The target was the DUF5333 domain-containing protein from Pararhodobacter.

Target sequence: MKLGTFLPTTLATATLALSLAVTSAQAQTTPQAEVNATLMADDYIWSGLFSVAVADQIRNECARMDARTFRATRFLYDLYGKARDYGYSRDQIDTFRRDEANQELLRTWVMQYFDQNGVQLDAPETFCALGEAEIAAGTRAGTLLRAR

Starting minibinder sequence: MSVIEQAIELIQKLAEKNPEDAKEEMEELNDKNGGKHFTAEEFPAYFADDVFKRSGFDNLEDFFEDLKDIMKSLL

Here is the predicted structure of the unmutated complex.
């Protein structure tokens, strides 16, 4: 009268636990240095960040230039979406974006660009002239600016 | 005030400070949605929704916290 055949139930429970452990381990293994190198090597992401930084500096230094704040915000989140397509977490992408060495490298590229285009850091009108040229040429940075 | 409400309030303040930029952006959003369907009062929420969909974020609170920080940095 006792059917003590419950062995199948015990075996099924053990199988489910192993599946979950494997999935979690894969999500957490990419070193941050590899994440940073991959995102910096992505030309759309890096040149996009460069263009935002150029436009931001121009609007800060030139009183007659405005940032297209909403367009710039939308573009930054397009870059985020591209970084997410690699499978990276928000924390990995935020660490890349906020990394002081990466920000200094980007600043170096921006300063070289300004120097190459006749910008003088103590002469605000040289930023205005570049801003006008960027708008007229339809560069990515120019699309983020508006003349007042 | 929730993070969502703070982000929407910030977008409203930026739209008031930059009305021509907000108008151009609202017109772009309306074009994407088959014409002009959004009022100026509706714009902040629809802008945030459009940006969320583009961002690849899958958590709204994380998204709105990040959006608030980015919009402040562009002031």
């Amino acid at each position: 009268m006792k059917l003590g055949t419950f062995l199948p139930t015990t075996l099924a429970t053990a199988t489910l636990a192993l599946s979950l452990a494997v999935t979690s381990a894969q999500a957490q293994t990419t070193p941050q240095a590899e994440v940073n190198a991959t995102l910096m090597a992505d030309d759309y992401i890096w040149s996009g960040l460069f263009s935002v930084a150029v436009a931001d500096q121009i609007r800060n230094e030139c009183a007659r230039m405005d940032a297209r704040t909403f367009r710039a915000t939308r573009f930054l989140y397009d870059l985020y979406g591209k970084a997410r397509d690699y499978g990276y977490s928000r924390d990995q992408i935020d660490t890349f974006r906020r990394d002081e060495a990466n920000q200094e490298l980007l600043r170096t590229w921006v300063m070289q660009y300004f120097d190459q285009n006749g910008v003088q850091l103590d002469a605000p009108e040289t930023f205005c002239a570049l801003g006008e040229a960027e708008i007229a040429a339809g560069t990515r940075a120019g699309t983020l600016l508006r003349a007042r | 005030m929730s993070v969502i409400e703070q982000a929407i309030e910030l977008i409203q303040k930026l739209a008031e400070k930059n009305p021509e930029d907000a108008k151009e952006e609202m017109e772009e959003l309306n074009d994407k949605n088959g014409g002009k369907h959004f009022t100026a009062e509706e714009f902040p929420a629809y802008f945030a929704d459009d940006v969320f969909k583009r961002s690849g974020f899958d958590n709204l609170e994380d998204f709105f916290e990040d959006l608030k920080d980015i919009m402040k940095s562009l002031l």

All structures and effects on binding described here were computed, not measured, and may be mistaken.

## Variant 1: Phe43→Tyr and Gly56→Trp

Phe43, in the binder's third helix, rested against target Phe70, while Gly56, in the following loop, only grazed target Gly81 and Arg84. The double mutant was a poorer predicted binder than the starting design, which remained the current lead. Tyr43 still met Phe70 and Trp56 lay against Arg84, but binder Asp21 lost its contacts with Phe70, including a hydrogen bond to its backbone. Replacing a flexible glycine may have strained the loop, though neither mutation was tested alone.

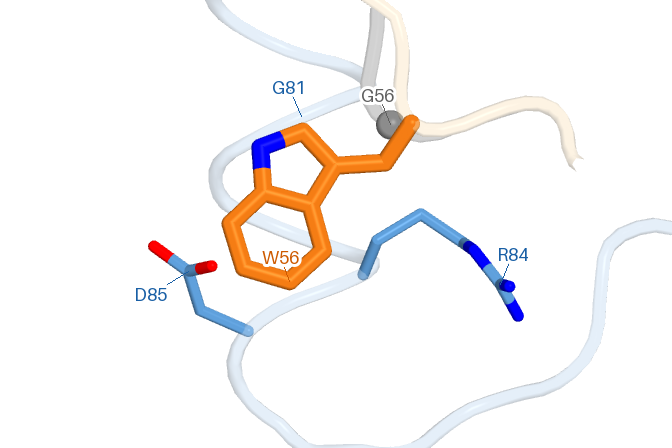
Gly56→Trp near target Gly81, Arg84 and Asp85, with the old side chain in gray, the new one in orange and target residues in blue. In every panel, a dashed line is a polar contact in that particular model; the text goes by what most predictions agree on, which may be fewer bonds.

## Variant 2: Leu67→Tyr

Leu67, in the binder's fourth helix, touched target Tyr77 and hydrogen-bonded to it through its own backbone. Tyrosine made neither a better nor a poorer predicted binder, and was not kept. Both interactions survived, so the larger ring apparently fitted without adding anything useful.

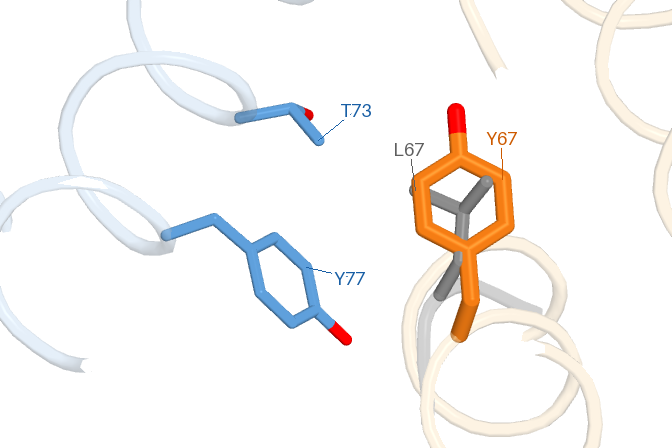
Leu67→Tyr with target Thr73 and Tyr77.

## Variant 3: Ala15→Arg

Ala15, in the binder's first helix, sat against target Phe70. With arginine there, predicted binding was essentially unchanged, and the current lead stood. Arg15 touched the same ring, perhaps through the nonpolar part of its side chain, and its charge found no partner on the target.

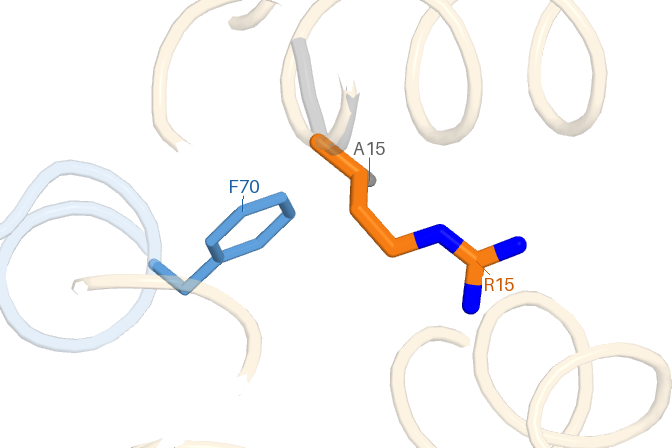
Ala15→Arg beside target Phe70.

## Variant 4: Phe63→Val

Phe63, in the binder's fourth helix, leaned on target Tyr77. The valine variant came out about level with the current lead and was set aside. Val63 hardly reached Tyr77, and binder Phe57 and Asp66 lost contacts with that ring, while Arg54 gained one and Glu25 and Phe47 settled against target Arg74. These shifts may have offset each other.

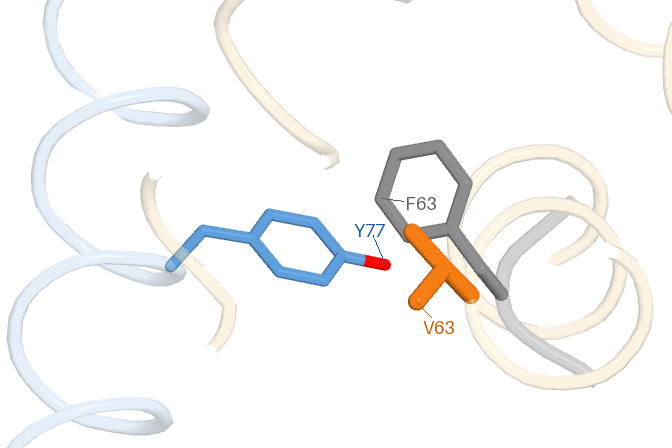
Phe63→Val beside target Tyr77.

## Variant 5: Phe43→Trp and Phe63→Met

These binder phenylalanines contacted target Phe70 and Tyr77, respectively. Replacing both left an equally good predicted binder, and neither mutation was retained. Trp43 stayed on Phe70, whereas Met63 only brushed Tyr77. Binder Glu20 gained a salt bridge to target Arg146, and binder Asp50 lost its bridge to target Arg74, suggesting an even trade.

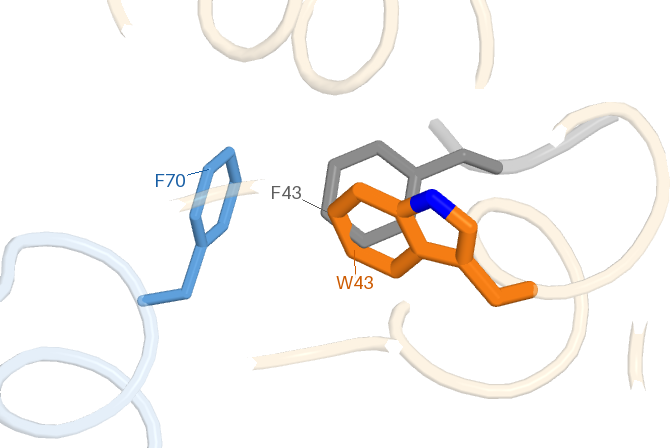
Phe43→Trp beside target Phe70.

## Variant 6: Asp58→Tyr

Asp58, in the loop between the binder's third and fourth helices, formed a salt bridge with target Arg84. The mutation made no real difference to predicted binding and was dropped. Tyr58 scarcely contacted the arginine, so the bridge seemed dispensable, as solvent-exposed ion pairs often are.

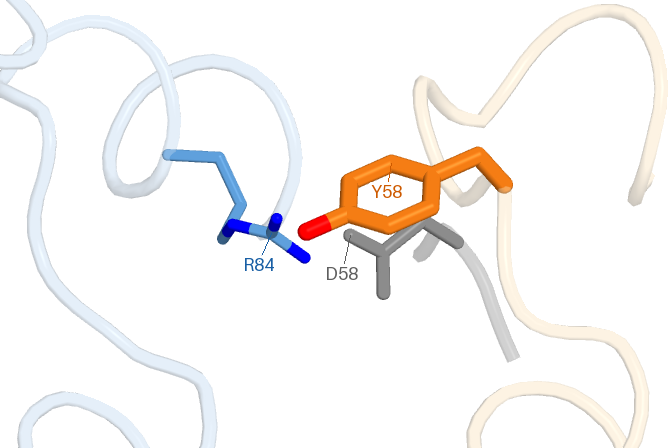
Asp58→Tyr near target Arg84.

## Variant 7: Phe63→Leu

This variant again replaced the binder ring lying against target Tyr77. It was a better predicted binder and became the current lead. Leu63 held the Tyr77 contact that valine and methionine had largely lost, so its shape may have suited the space better than theirs or the rigid ring's. Binder Glu25 and Phe47 also settled against target Arg74, but they had done so with valine without a net benefit.

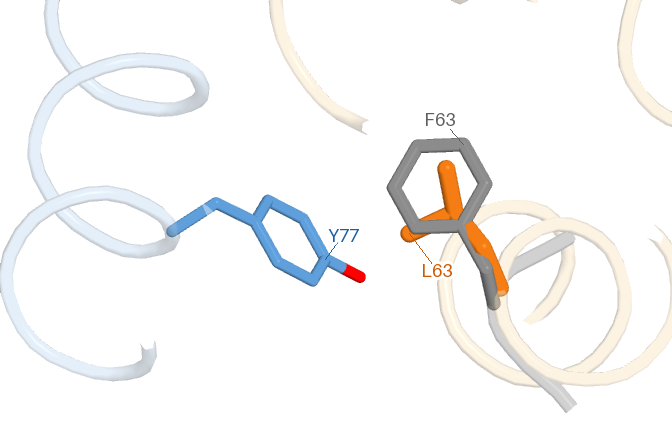
Phe63→Leu beside target Tyr77.

## Variant 8: Ser55→Asn

Ser55, at the end of the binder's third helix, touched target Tyr77 and shared a backbone-to-backbone hydrogen bond with target Gly81. Asparagine gave a poorer predicted binder, so serine stayed. Asn55 still touched Tyr77, but bonded to the Gly81 backbone through its side chain instead. Binder Phe57 came off Tyr77, and Glu25 and Val51 off target Arg74, despite new salt bridges elsewhere. The larger residue probably disturbed a close approach between the backbones.

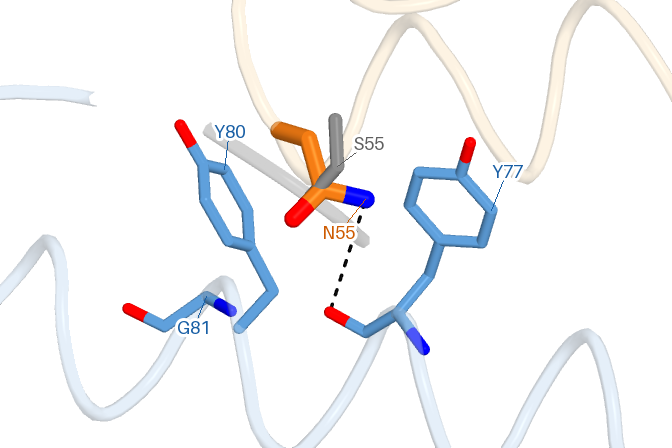
Ser55→Asn with target Tyr77, Tyr80 and Gly81.

## Variant 9: Met71→Leu

In the current lead, Met71 of the binder's fourth helix contacted target Thr73. Leucine produced a better predicted binder and was carried forward alongside Leu63. Leu71 had no consistent contact with the target, so the contacts did not explain the gain. The less flexible side chain may have steadied the binder's own fold.

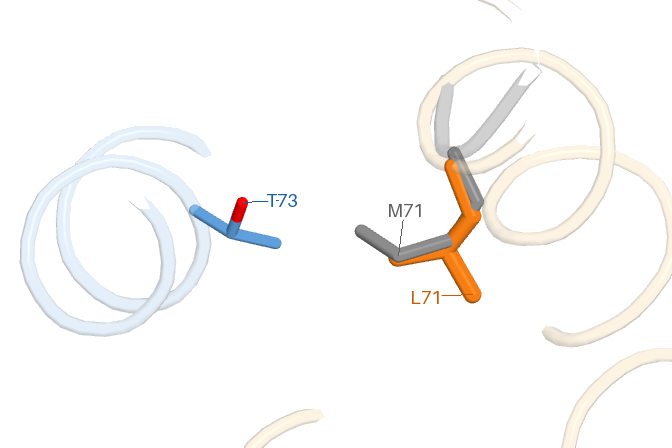
Met71→Leu near target Thr73.

## Variant 10: Leu14→His

Leu14, in the binder's first helix, lay against target Thr69 and Phe70. The histidine variant was a far poorer predicted binder and was discarded. His14 kept both contacts and even added a hydrogen bond to Thr69, while binder Arg54 lost its packing with target Asp78. Burying a polar ring beside Phe70 plausibly cost more than the new bond returned.

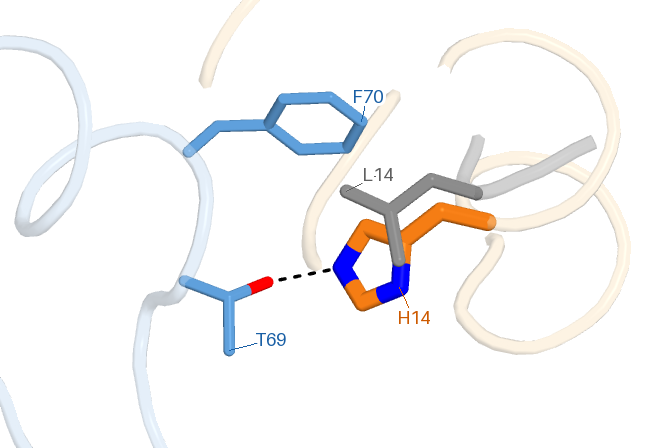
Leu14→His with target Thr69 and Phe70.

## Variant 11: Glu61→Asp

Glu61, in the binder's fourth helix, had no lasting contact with the target. Predicted binding stayed about the same, and the current lead was unchanged. Asp61 was likewise clear of the target, and shortening an acid away from the interface presumably mattered little.

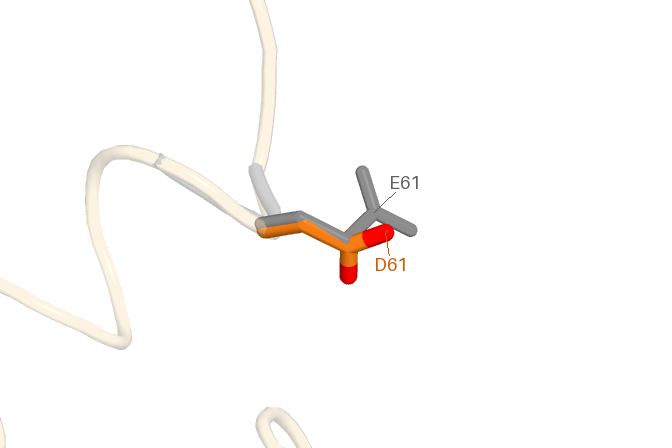
Glu61→Asp, with no target residue close enough to be drawn.

## Variant 12: Arg54→Lys and Phe57→Leu

Arg54, in the binder's third helix, lay along target Arg74, Tyr77 and Asp78, forming a salt bridge with the last. Binder Phe57, in the next loop, nestled among target Tyr77, Tyr80 and Arg90. Together the mutations made a much poorer predicted binder, and both were rejected.

Lys54 lost the salt bridge and Tyr77 yet stayed near the like charge of Arg74, and Leu57 touched only Tyr80 and target Arg84. The hydrogen bonds from binder Ser55 to target Gly81 and from binder Asp66 to Tyr77 also disappeared. Loosening the grip around Tyr77 was a likely cause, though the blame could not be divided.

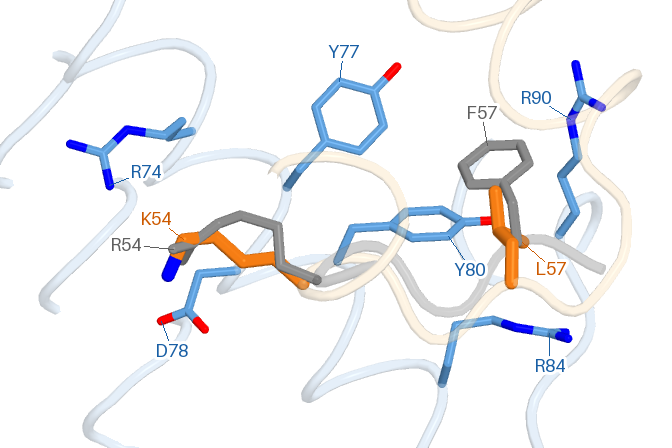
Arg54→Lys and Phe57→Leu with target Arg74, Tyr77, Asp78, Tyr80, Arg84 and Arg90.

## Variant 13: Ile11→Leu and Lys32→Gly

Ile11, in the binder's first helix, only skimmed target Phe70, and Lys32, in the second, sat near the like charge of target Arg74. The pair yielded a comparable predicted binder and was not adopted. Leu11 met Phe70 more fully, and Gly32 removed the repulsion without touching the target. Glycine's tendency to destabilize helices may have cancelled any benefit.

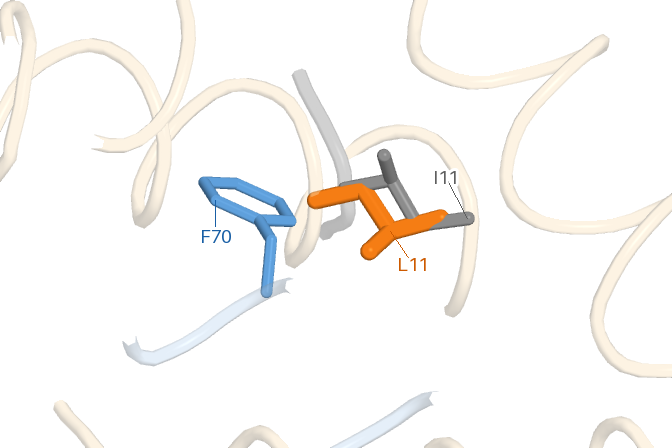
Ile11→Leu beside target Phe70.

## Variant 14: Asp66→Tyr

Asp66, in the binder's fourth helix, touched and hydrogen-bonded to target Tyr77 and formed a salt bridge with target Arg97, although it lay close to target Asp94. Tyrosine resulted in a far poorer predicted binder, and the aspartate was kept. Tyr66 lay against Tyr77, Asp94 and target Tyr80, but made neither the hydrogen bond nor the bridge. Those polar links were apparently worth more than extra packing and relief from a like charge.

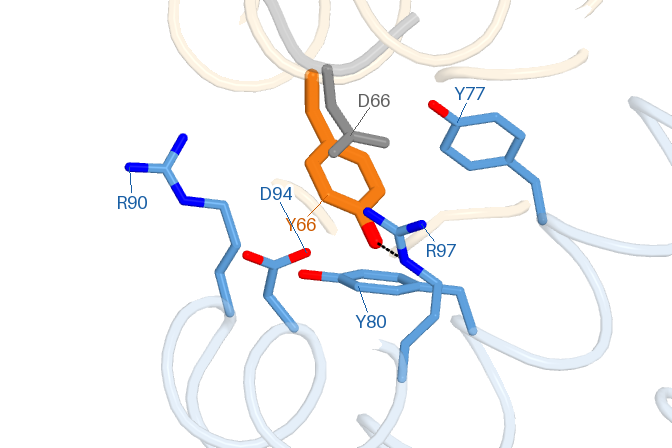
Asp66→Tyr with target Tyr77, Tyr80, Arg90, Asp94 and Arg97.

## Variant 15: Glu24→Gln and Ser55→Trp

Glu24, in the binder's second helix, made salt bridges with target Arg68 and Arg146, while binder Ser55 met target Tyr77 and the Gly81 backbone. This was a much poorer predicted binder than the current lead and went no further.

The binder shifted on the target, and its second helix lost contacts with target Arg74. Gln24 made only a hydrogen bond to Arg146, and Trp55 lay against target Tyr80, Gly81 and Arg84 without the backbone bond. As with asparagine, bulk at position 55 may have been the trouble, but the lost charge could also have contributed.

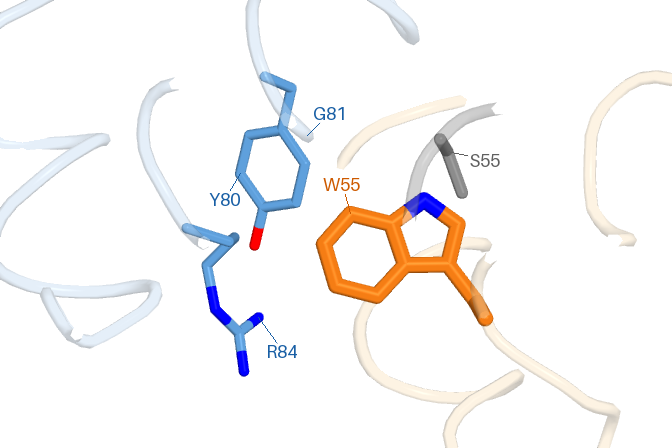
Ser55→Trp with target Tyr80, Gly81 and Arg84, the old binder overlaid on the new pose.

## Variant 16: Lys32→Glu and Phe47→Tyr

Binder Lys32 faced the positive charge of target Arg74, and Phe47, in the binder's third helix, contacted target Phe70, Thr73 and Arg74. The combination was a better predicted binder and became the current lead. Glu32 turned the repulsion into a salt bridge. Tyr47 gave up Thr73 but kept the other contacts and added a hydrogen bond to the Phe70 backbone. Either or both could have accounted for the gain.

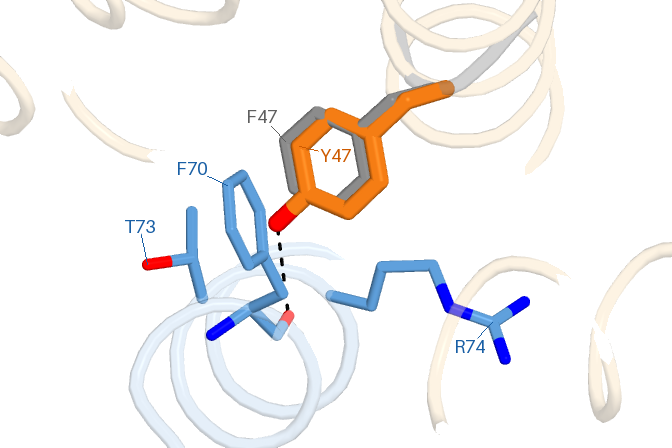
Phe47→Tyr with target Phe70, Thr73 and Arg74.

## The best design and what the target favored

The best design carried Lys32→Glu, Phe47→Tyr, Phe63→Leu and Met71→Leu. It was a far better predicted binder than the starting design, with a confidently modelled interface.

Final sequence: MSVIEQAIELIQKLAEKNPEDAKEEMEELNDENGGKHFTAEEFPAYYADDVFKRSGFDNLEDLFEDLKDILKSLL

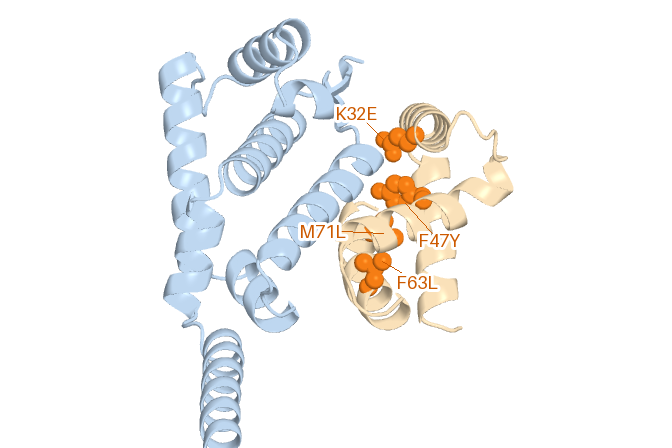
The final complex, with the target in pale blue, the binder in pale orange and side chains that differ from the start as orange spheres.

The predictions favored nonpolar cover for two target rings, Phe70 and Tyr77. Around Phe70, that meant leucine at binder position 14 and aromatic residues at 43 and 47, with Asp21 and Tyr47 hydrogen-bonding to the target's backbone. Around Tyr77, it meant binder Val51, Phe57, Leu63, Leu67 and Ile70, supported by Arg54, which paired with target Asp78. Just off the interface, leucine was preferred to methionine at binder position 71.

The target's many arginines were matched by binder acids: Glu24 for Arg68 and Arg146, Glu25, Glu28, Glu32 and Asp50 for Arg74, and Asp66 for Arg97 and Arg98. Asp66 also hydrogen-bonded to Tyr77, and its replacement was costly in the models, whereas Asp58 was expendable.

The predictions argued against a polar ring at binder position 14, anything bulkier than serine at 55, an aromatic in place of Asp66, and shortening Arg54 and Phe57 together. Larger side chains at 15 and 67 brought no predicted benefit.